# Fitting a minibinder to a Sphingobium acyltransferase

The site on this Sphingobium acyltransferase poses a problem of mixed chemistry. Its strands expose aromatic and aliphatic side chains, while the surrounding loops carry serines, prolines and charged groups. A binder has to cover the nonpolar surface without leaving nearby polar groups cut off from both water and hydrogen-bond partners.

Target sequence: MRMGVAIRRFAIPGFVHSLYHLFAGRAIVSPRAELEWSRLLKIGRRSQISSFVKIKASEGPVRIGERTDIGCGVFIAGHSHGIVIGDDCLISPNVSIIGVNYRYDRADRLIREQGLQSGGPTSIGNNVWIGAGAVILDNSQIEDGAIIAPNAVVSGRVPAMSVMSGNPAKLVFTRR

Starting minibinder, 64 residues: MNEYPITIEFDPDSEEEKAGGEEIYKEMSASLALQASGYDGFMVAESSFDAEKGRMDFVLKPKQ

Co-folded model of the target and the binder:
Amino acid sequence: MRMGVAIRRFAIPGFVHSLYHLFAGRAIVSPRAELEWSRLLKIGRRSQISSFVKIKASEGPVRIGERTDIGCGVFIAGHSHGIVIGDDCLISPNVSIIGVNYRYDRADRLIREQGLQSGGPTSIGNNVWIGAGAVILDNSQIEDGAIIAPNAVVSGRVPAMSVMSGNPAKLVFTRR
Amino acid sequence: MNEYPITIEFDPDSEEEKAGGEEIYKEMSASLALQASGYDGFMVAESSFDAEKGRMDFVLKPKQ
């Protein structure tokens, strides 16, 4: 970890982040959350960020809409294509929302030497409920009203109103 | 906001959807119980599963 990144990540007290987001966007952020200081991080009105949430927004934009609850221990890793979470979402504890992965398409090179990539934007629409411990992989598009069961692993498109479960996540039924 | 109701409907005439719905109800209930045990977040005020009506219901309240 470069020293400049470390200072930016850990030098700003959590209550400063809480006050900033309260005044700038009228969002409630736990002082125990770890939010990277970045103009690329936007949190909408009346949204709540619980304790032990970690948001990385220095490498790419992370935008969270209005009235969205981010549960304890959620990890959000932004990268160049960005992460968008819409309005009225319930993101349960320990969900991981991923905007980046290591390249590994060259078998004749070490994985760490192939760099980082984003396969595309990761987006979560409005009124989405993601169960505890689920993993949302990069380049996932979860459309409005979808429900992701706990510990599911999602990649690609999840159509609106879908209820998804498992690893890999599969459709259980469509909400009526 | 005092209460946050969530209703999830499925096809009551489909045995596959009733079975899947029951599994989803159990899984989401466990997720909510985990969240309610945390220091902040929501608690479950009410929940129900009705296979014959093809629905499950959750009512969440902020913990305070």

All structures and binding outcomes here are computational predictions, and none has been measured.

In the starting model, the binder's first strand makes backbone hydrogen bonds with target Arg175 and Arg176. Binder Ile6, Ile8, Met28, Leu32 and Phe58 gather around target Trp129, while binder Ile8, Phe10 and Glu17 meet target Phe173. After the helix, binder Asp40 hydrogen-bonds to target Ser51, and binder Phe42 lies against target Asp69 and Leu90. Each variant edits the binder, starting from the best design so far, and is compared with that design.

## The Phe173 patch and the binder's first strand

The first variant, p.Glu17Asp, leaves predicted binding essentially unchanged. This helix residue touches target Phe173 as either glutamate or aspartate. Shortening the side chain by one methylene preserves both the charge and the contact, so its exact reach seems to matter little. The binder keeps Glu17.

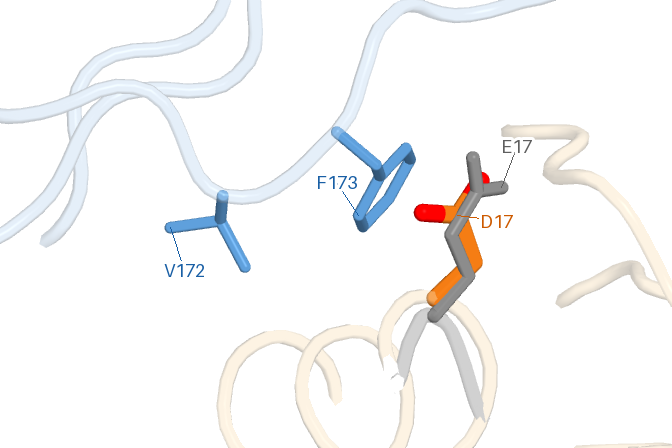
The p.Glu17Asp edit beside target Val172 and Phe173, with the old side chain in gray, the new one in orange and target residues in blue. These views use one predicted model apiece and draw its polar contacts as dashes; some don't hold up in repeat predictions, and the text doesn't count them.

With p.Glu17Leu, predicted binding is again about the same. Leucine might seem a natural neighbor for an aromatic ring, but it only grazes target Val172 and Phe173, whereas glutamate rests against the latter. The salt bridge from binder Asp11 to target Arg176 and the contact of binder Phe42 with target Leu90 also disappear, without an evident net cost. The edit is not kept.

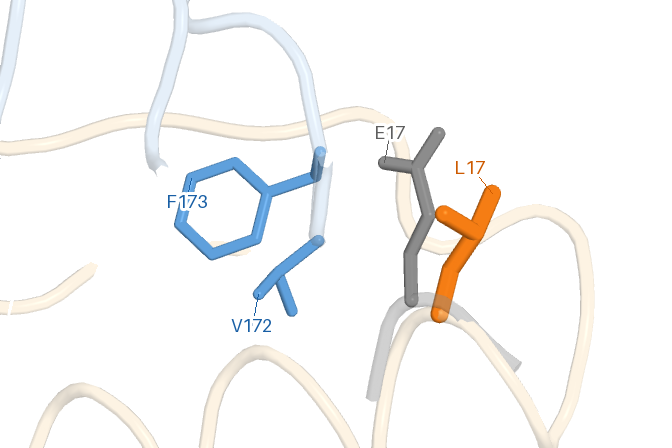
The p.Glu17Leu edit, shown with target Val172 and Phe173.

In the first strand, p.Tyr4Arg improves predicted binding. Tyrosine only brushes target Asp88 and Asn127, while arginine hydrogen-bonds to the backbone of Asp88. A long, flexible side chain tipped with hydrogen-bond donors suits an exposed carbonyl, which plausibly explains the gain. It comes despite losses elsewhere, including the hydrogen bond from binder Glu27 to target Ser165. Arg4 is carried forward.

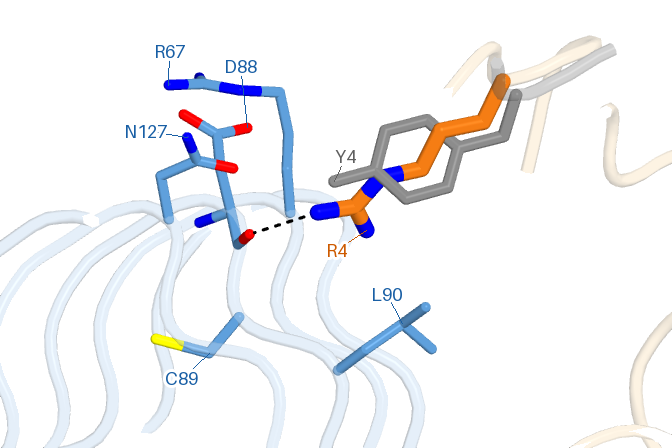
The p.Tyr4Arg edit among target Arg67, Asp88, Cys89, Leu90 and Asn127.

The loop edit p.Phe10Asp sharply reduces predicted binding. Aspartate still contacts target Phe173, but a pairing of aromatic rings becomes a carboxylate against a nonpolar surface, probably at a cost in hydration. Other contacts shift as well: binder Met56 reaches target Phe173 as binder Glu17 leaves it, and binder Asp40 loses its hydrogen bond to the backbone of target Ser51. Phe10 stays.

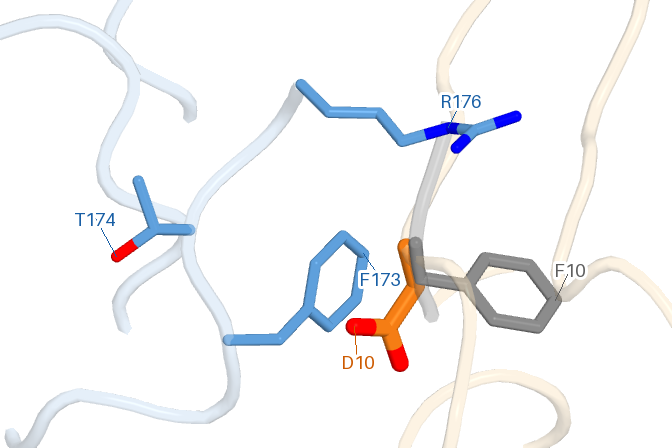
The p.Phe10Asp edit near target Phe173, Thr174 and Arg176.

## The binder's helix and the loop that follows it

Predicted binding improves with p.Gly38Met. Glycine in this loop has no consistent partner, whereas methionine reaches the ring of target Pro93, and covering that nonpolar surface is a likely benefit. The effect may be partly indirect: binder Glu27 and Tyr39 gain hydrogen bonds to target Ser165 and Arg32, respectively, while binder Ser31 loses its bonds to target Ser92 and Ala132. Met38 joins the best design so far.

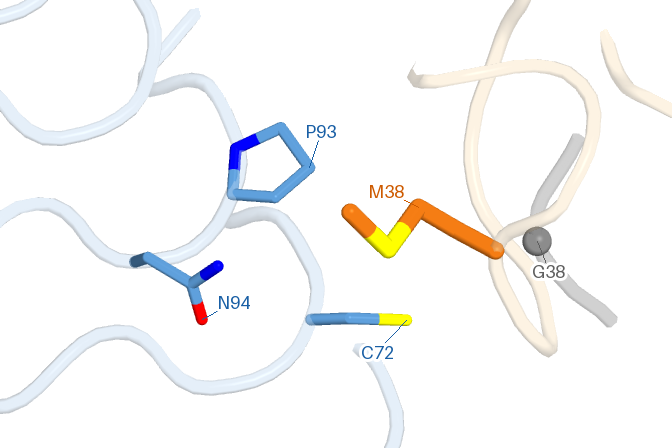
The p.Gly38Met edit with target Cys72, Pro93 and Asn94.

The next variant combines p.Glu17Gln, p.Tyr25Phe, p.Gln35Glu and p.Phe42Leu, and predicted binding is reduced. In the binder's helix, residue 17 still meets target Phe173, residue 25 has no stable contact in either form, and residue 35 stays against target Pro93, now carrying a charge. In the binder's second strand, Leu42 gives up phenylalanine's contact with target Leu90. Binder Arg4 also changes partners, forming a salt bridge with target Asp69, and binder Leu32 leaves target Trp129. Poorer nonpolar packing could explain the result, but no single edit can be blamed. All four are dropped.

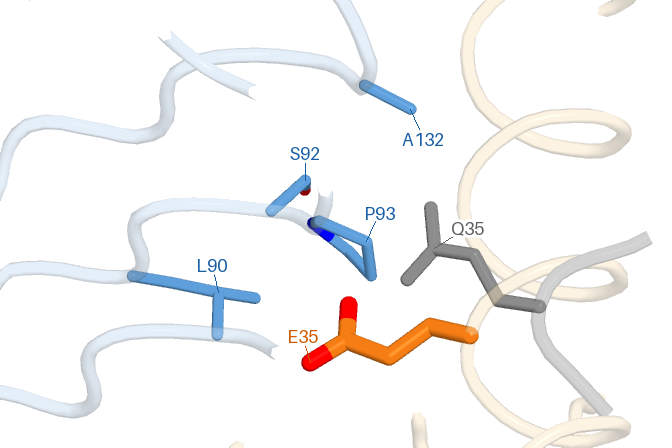
The p.Gln35Glu edit, shown with target Leu90, Ser92, Pro93 and Ala132.

Together, p.Gly21Ala, p.Glu27Arg, p.Ser31Ala and p.Tyr39Pro improve predicted binding. Binder Ala21 settles against target Phe173, which glycine hardly reached. Binder Arg27 lies along target Pro150 in place of glutamate's hydrogen bond to target Ser165, and binder Ala31 keeps serine's contact with that proline. In the loop, binder Pro39 retains target Phe52 and adds Cys72, giving up tyrosine's contacts with target Ser51 and Arg32, including the hydrogen bond to the latter.

Alanine generally favors a helix more than glycine or serine does, and proline restricts a loop, so the binder may be better organized as well as closely fitted. The separate contributions are unknown, and all four edits are carried forward.

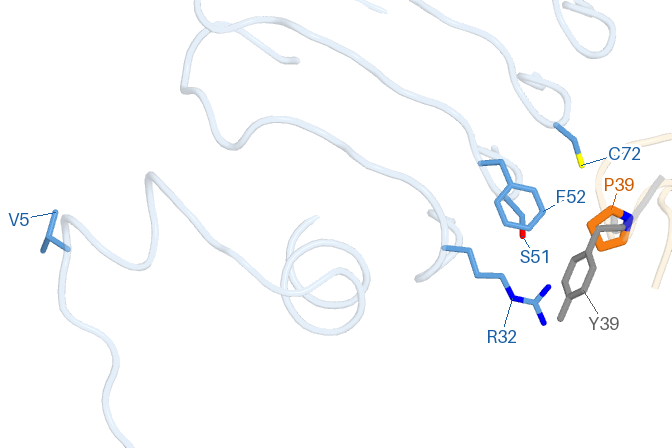
The p.Tyr39Pro edit near target Arg32, Ser51, Phe52 and Cys72.

For p.Met38Glu, predicted binding is effectively unchanged. Methionine now touches target Cys72 and Pro93, and glutamate keeps only the Cys72 contact. Its two methylenes may stand in for enough of the methionine chain to make the charge tolerable. Met38 is retained.

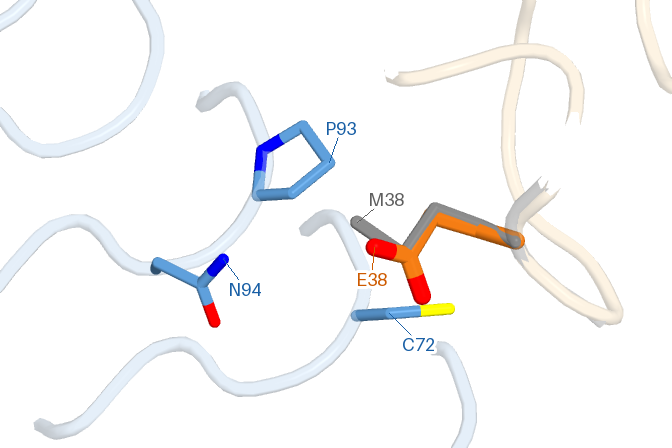
The p.Met38Glu edit beside target Cys72, Pro93 and Asn94.

Back in the helix, p.Leu32Ile makes no clear difference to predicted binding. Leucine rests on target Trp129, while its isomer makes no persistent target contact. Several other binder residues surround that tryptophan, which may be why this contact is dispensable. The binder keeps Leu32.

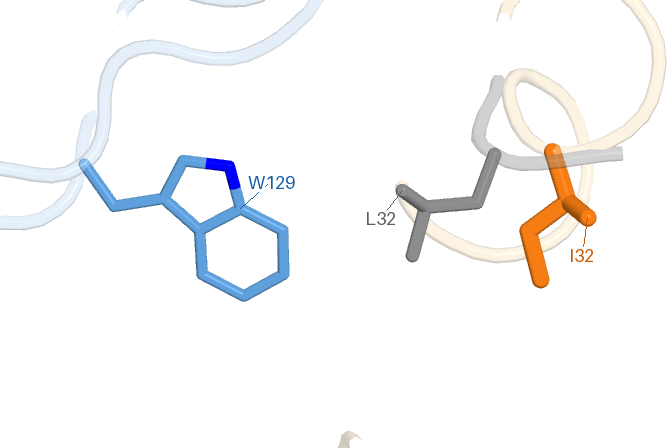
The p.Leu32Ile edit and target Trp129.

## The target's strands at Leu90, Trp129 and Phe173

Adding a hydroxyl through p.Phe42Tyr reduces predicted binding. In the best design so far, binder Phe42 fits against target Asp69, Leu90, Ile91 and Ser92. Tyrosine keeps Asp69 and Leu90 but loses the others, suggesting that the extra polar group prevents the ring from seating as well. Binder Met1 also parts from target Leu90, and binder Arg4 loses a hydrogen bond it has by now formed with target Asn127. The edit is set aside.

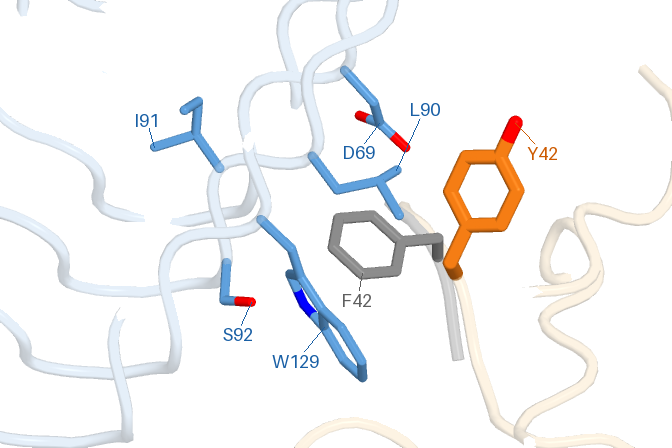
The p.Phe42Tyr edit among target Asp69, Leu90, Ile91, Ser92 and Trp129.

Predicted binding holds about steady with p.Phe10Val. Valine preserves the loop's contact with target Phe173, and binder Ile24 now touches that ring too. Read alongside the aspartate variant, this suggests that position 10 needs nonpolar character more than an aromatic ring. With no clear gain, Phe10 remains.

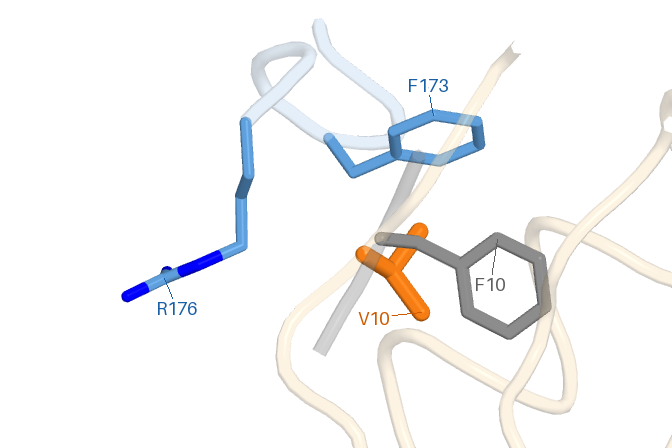
The p.Phe10Val edit next to target Phe173 and Arg176.

A variant carrying p.Thr7Phe, p.Ile8Leu, p.Asp40Glu and p.Leu60Tyr shows greatly reduced predicted binding. Binder residue 7 keeps its backbone hydrogen bond to target Arg175, and residue 8 adds target Val163 to its contacts with Ile147 and Phe173. Binder Glu40 preserves the interactions with target Ser50 and Ser51 and gains a hydrogen bond to target Ser30. In the third strand, binder Tyr60 still covers target Leu90 and Trp129 and also hydrogen-bonds to the tryptophan.

These local contacts do not explain the drop. Losses elsewhere hint at a poorer overall fit, as binder Arg27, Leu32 and Phe42 separate from target Pro150, Trp129 and Ile91, respectively. The cause cannot be assigned to one edit, and none is kept.

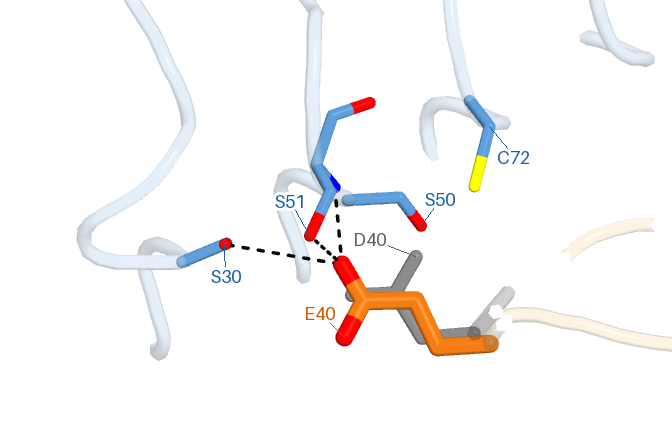
The p.Asp40Glu edit with target Ser30, Ser50, Ser51 and Cys72.

In the third strand, p.Phe58Gln strongly reduces predicted binding. Glutamine still touches target Trp129, but a flexible polar amide is probably a poor substitute for a phenyl ring against the indole. The backbone hydrogen bond between binder Glu9 and target Arg176 is also lost, so the disturbance may spread across the binder's sheet. Phe58 stays.

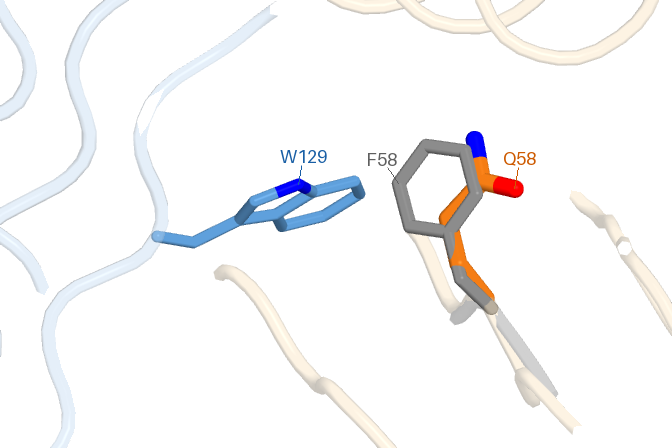
The p.Phe58Gln edit beside target Trp129.

With p.Phe42His, predicted binding is reduced by a large margin. Histidine holds none of phenylalanine's contacts with target Asp69, Leu90, Ile91 and Ser92, and binder Pro39 comes away from target Cys72. A smaller, more polar ring apparently cannot fill this position. Together with the tyrosine result, this argues that aromaticity alone is insufficient, and the binder retains Phe42.

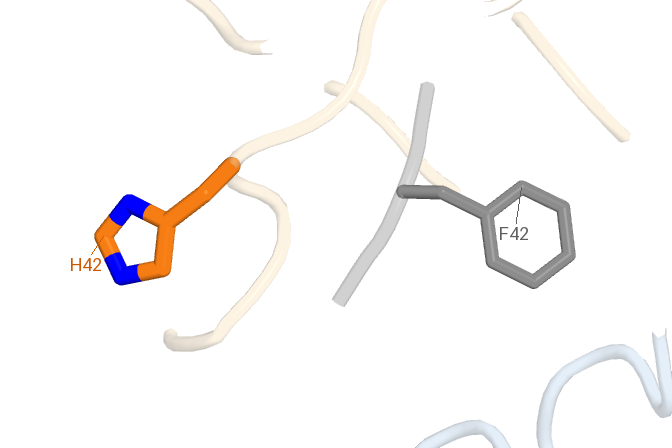
The p.Phe42His edit with the old binder laid onto the new pose, where no target residue is near enough to be drawn.

The helix edit p.Glu17Tyr leaves predicted binding about where it was. Tyrosine contacts target Phe173 as glutamate does. Binder Ile8 gains contacts with target Trp129 and Arg175, while binder Phe42 loses target Ile91 and Ser92, changes that may offset each other. Aspartate, leucine and tyrosine are thus all tolerated at binder position 17, which remains glutamate.

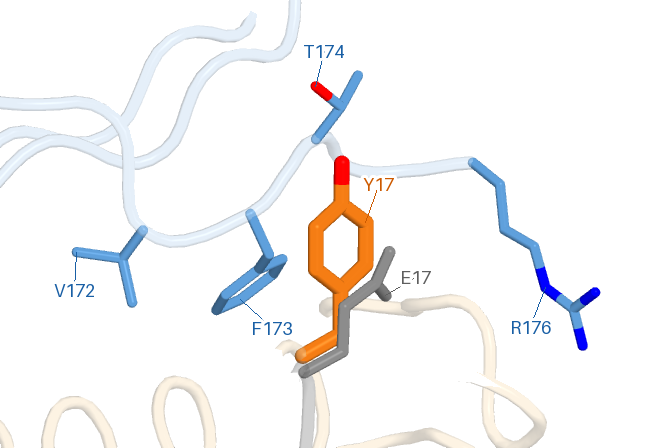
The p.Glu17Tyr edit near target Val172, Phe173, Thr174 and Arg176.

## The target's loops at Ser51, Cys72 and Pro93

The p.Asp40Tyr variant has reduced predicted binding. Aspartate sits against target Ser50 and Ser51 and hydrogen-bonds to both the backbone and side chain of Ser51. Tyrosine loses all of this and merely skims target Cys72. A compact carboxylate seems to suit these closely spaced donors in a way that a bulky phenol does not. Asp40 is kept.

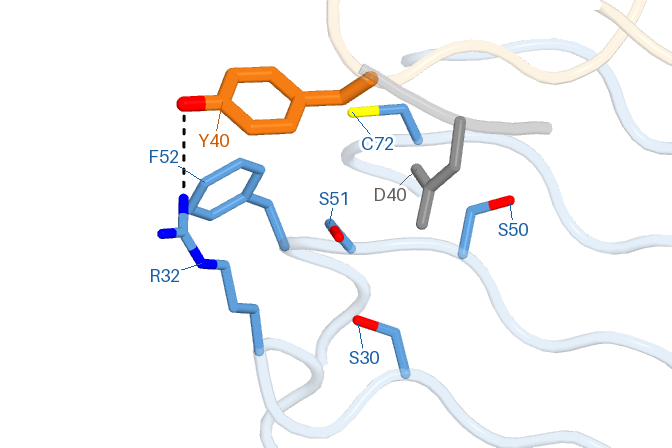
The p.Asp40Tyr edit among target Ser30, Arg32, Ser50, Ser51, Phe52 and Cys72.

In the same binder loop, p.Met38Val markedly reduces predicted binding. Methionine spans target Cys72 and Pro93, whereas valine finds no lasting contact. Binder Arg4 also loses target Leu90 and Asn127. Methionine and glutamate both reach the target from here while glycine and valine do not, so length appears more important than hydrophobicity alone. Valine's branching near the backbone may also constrain the loop. The edit is discarded.

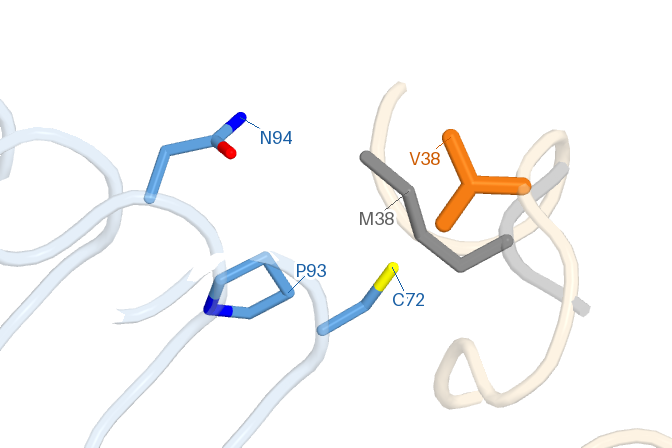
The p.Met38Val edit, shown with target Cys72, Pro93 and Asn94.

Predicted binding is reduced by p.Pro39Lys. Proline nestles against target Phe52 and Cys72, while lysine loses those contacts and places a positive charge near target Arg32. Repulsion and a looser loop are both plausible causes. Nearby, binder Asp40 fits less closely against target Ser51, and binder Phe42 loses target Asp69 and Ile91. Pro39 remains.

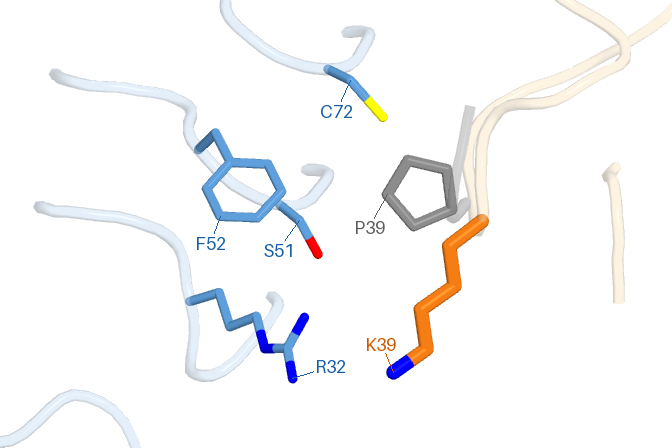
The p.Pro39Lys edit near target Arg32, Ser51, Phe52 and Cys72.

## The whole interface

The best design overall carries p.Tyr4Arg, p.Gly21Ala, p.Glu27Arg, p.Ser31Ala, p.Gly38Met and p.Tyr39Pro. Its predicted binding is greatly improved over the start, and its interface is modelled with confidence.

Final sequence: MNERPITIEFDPDSEEEKAGAEEIYKRMSAALALQASMPDGFMVAESSFDAEKGRMDFVLKPKQ

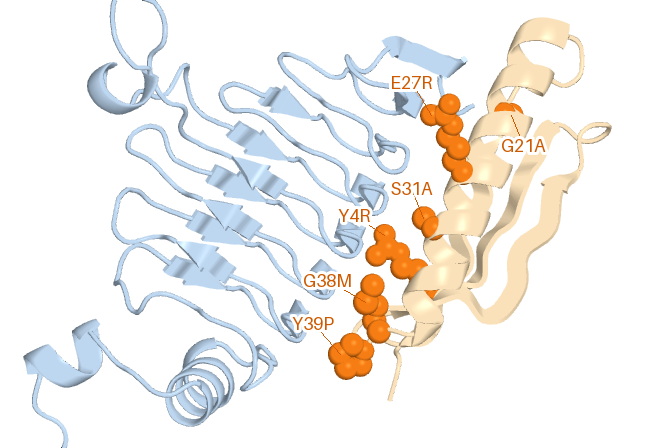
The whole final complex, with the target in pale blue, the binder in pale orange and the side chains that differ from the start as orange spheres.

The predictions favor nonpolar cover over the target's strands. Binder Phe58 suits target Trp129, binder Phe42 suits the surface around target Leu90, and either phenylalanine or valine at binder position 10 suits target Phe173. At the margins they favor well-placed polar groups: binder Arg4 for the backbone of target Asp88, and a carboxylate at binder position 40 for target Ser51. The final model also keeps the first strand's backbone bonds to target Arg175 and Arg176.

Binder position 38 does best with a long, flexible side chain that reaches target Cys72 or Pro93. Binder Ala21, Arg27, Ala31 and Pro39 are favored as a group, while position 17 accepts varied chemistry and position 32 tolerates isoleucine.

The predictions argue against putting polar groups at the binder's main nonpolar contacts, as with aspartate at 10, glutamine at 58, and histidine or tyrosine at 42. In the loop after the helix, they disfavor a short branched residue at 38, a positive charge at 39 facing target Arg32, and a bulky ring in place of the carboxylate at 40.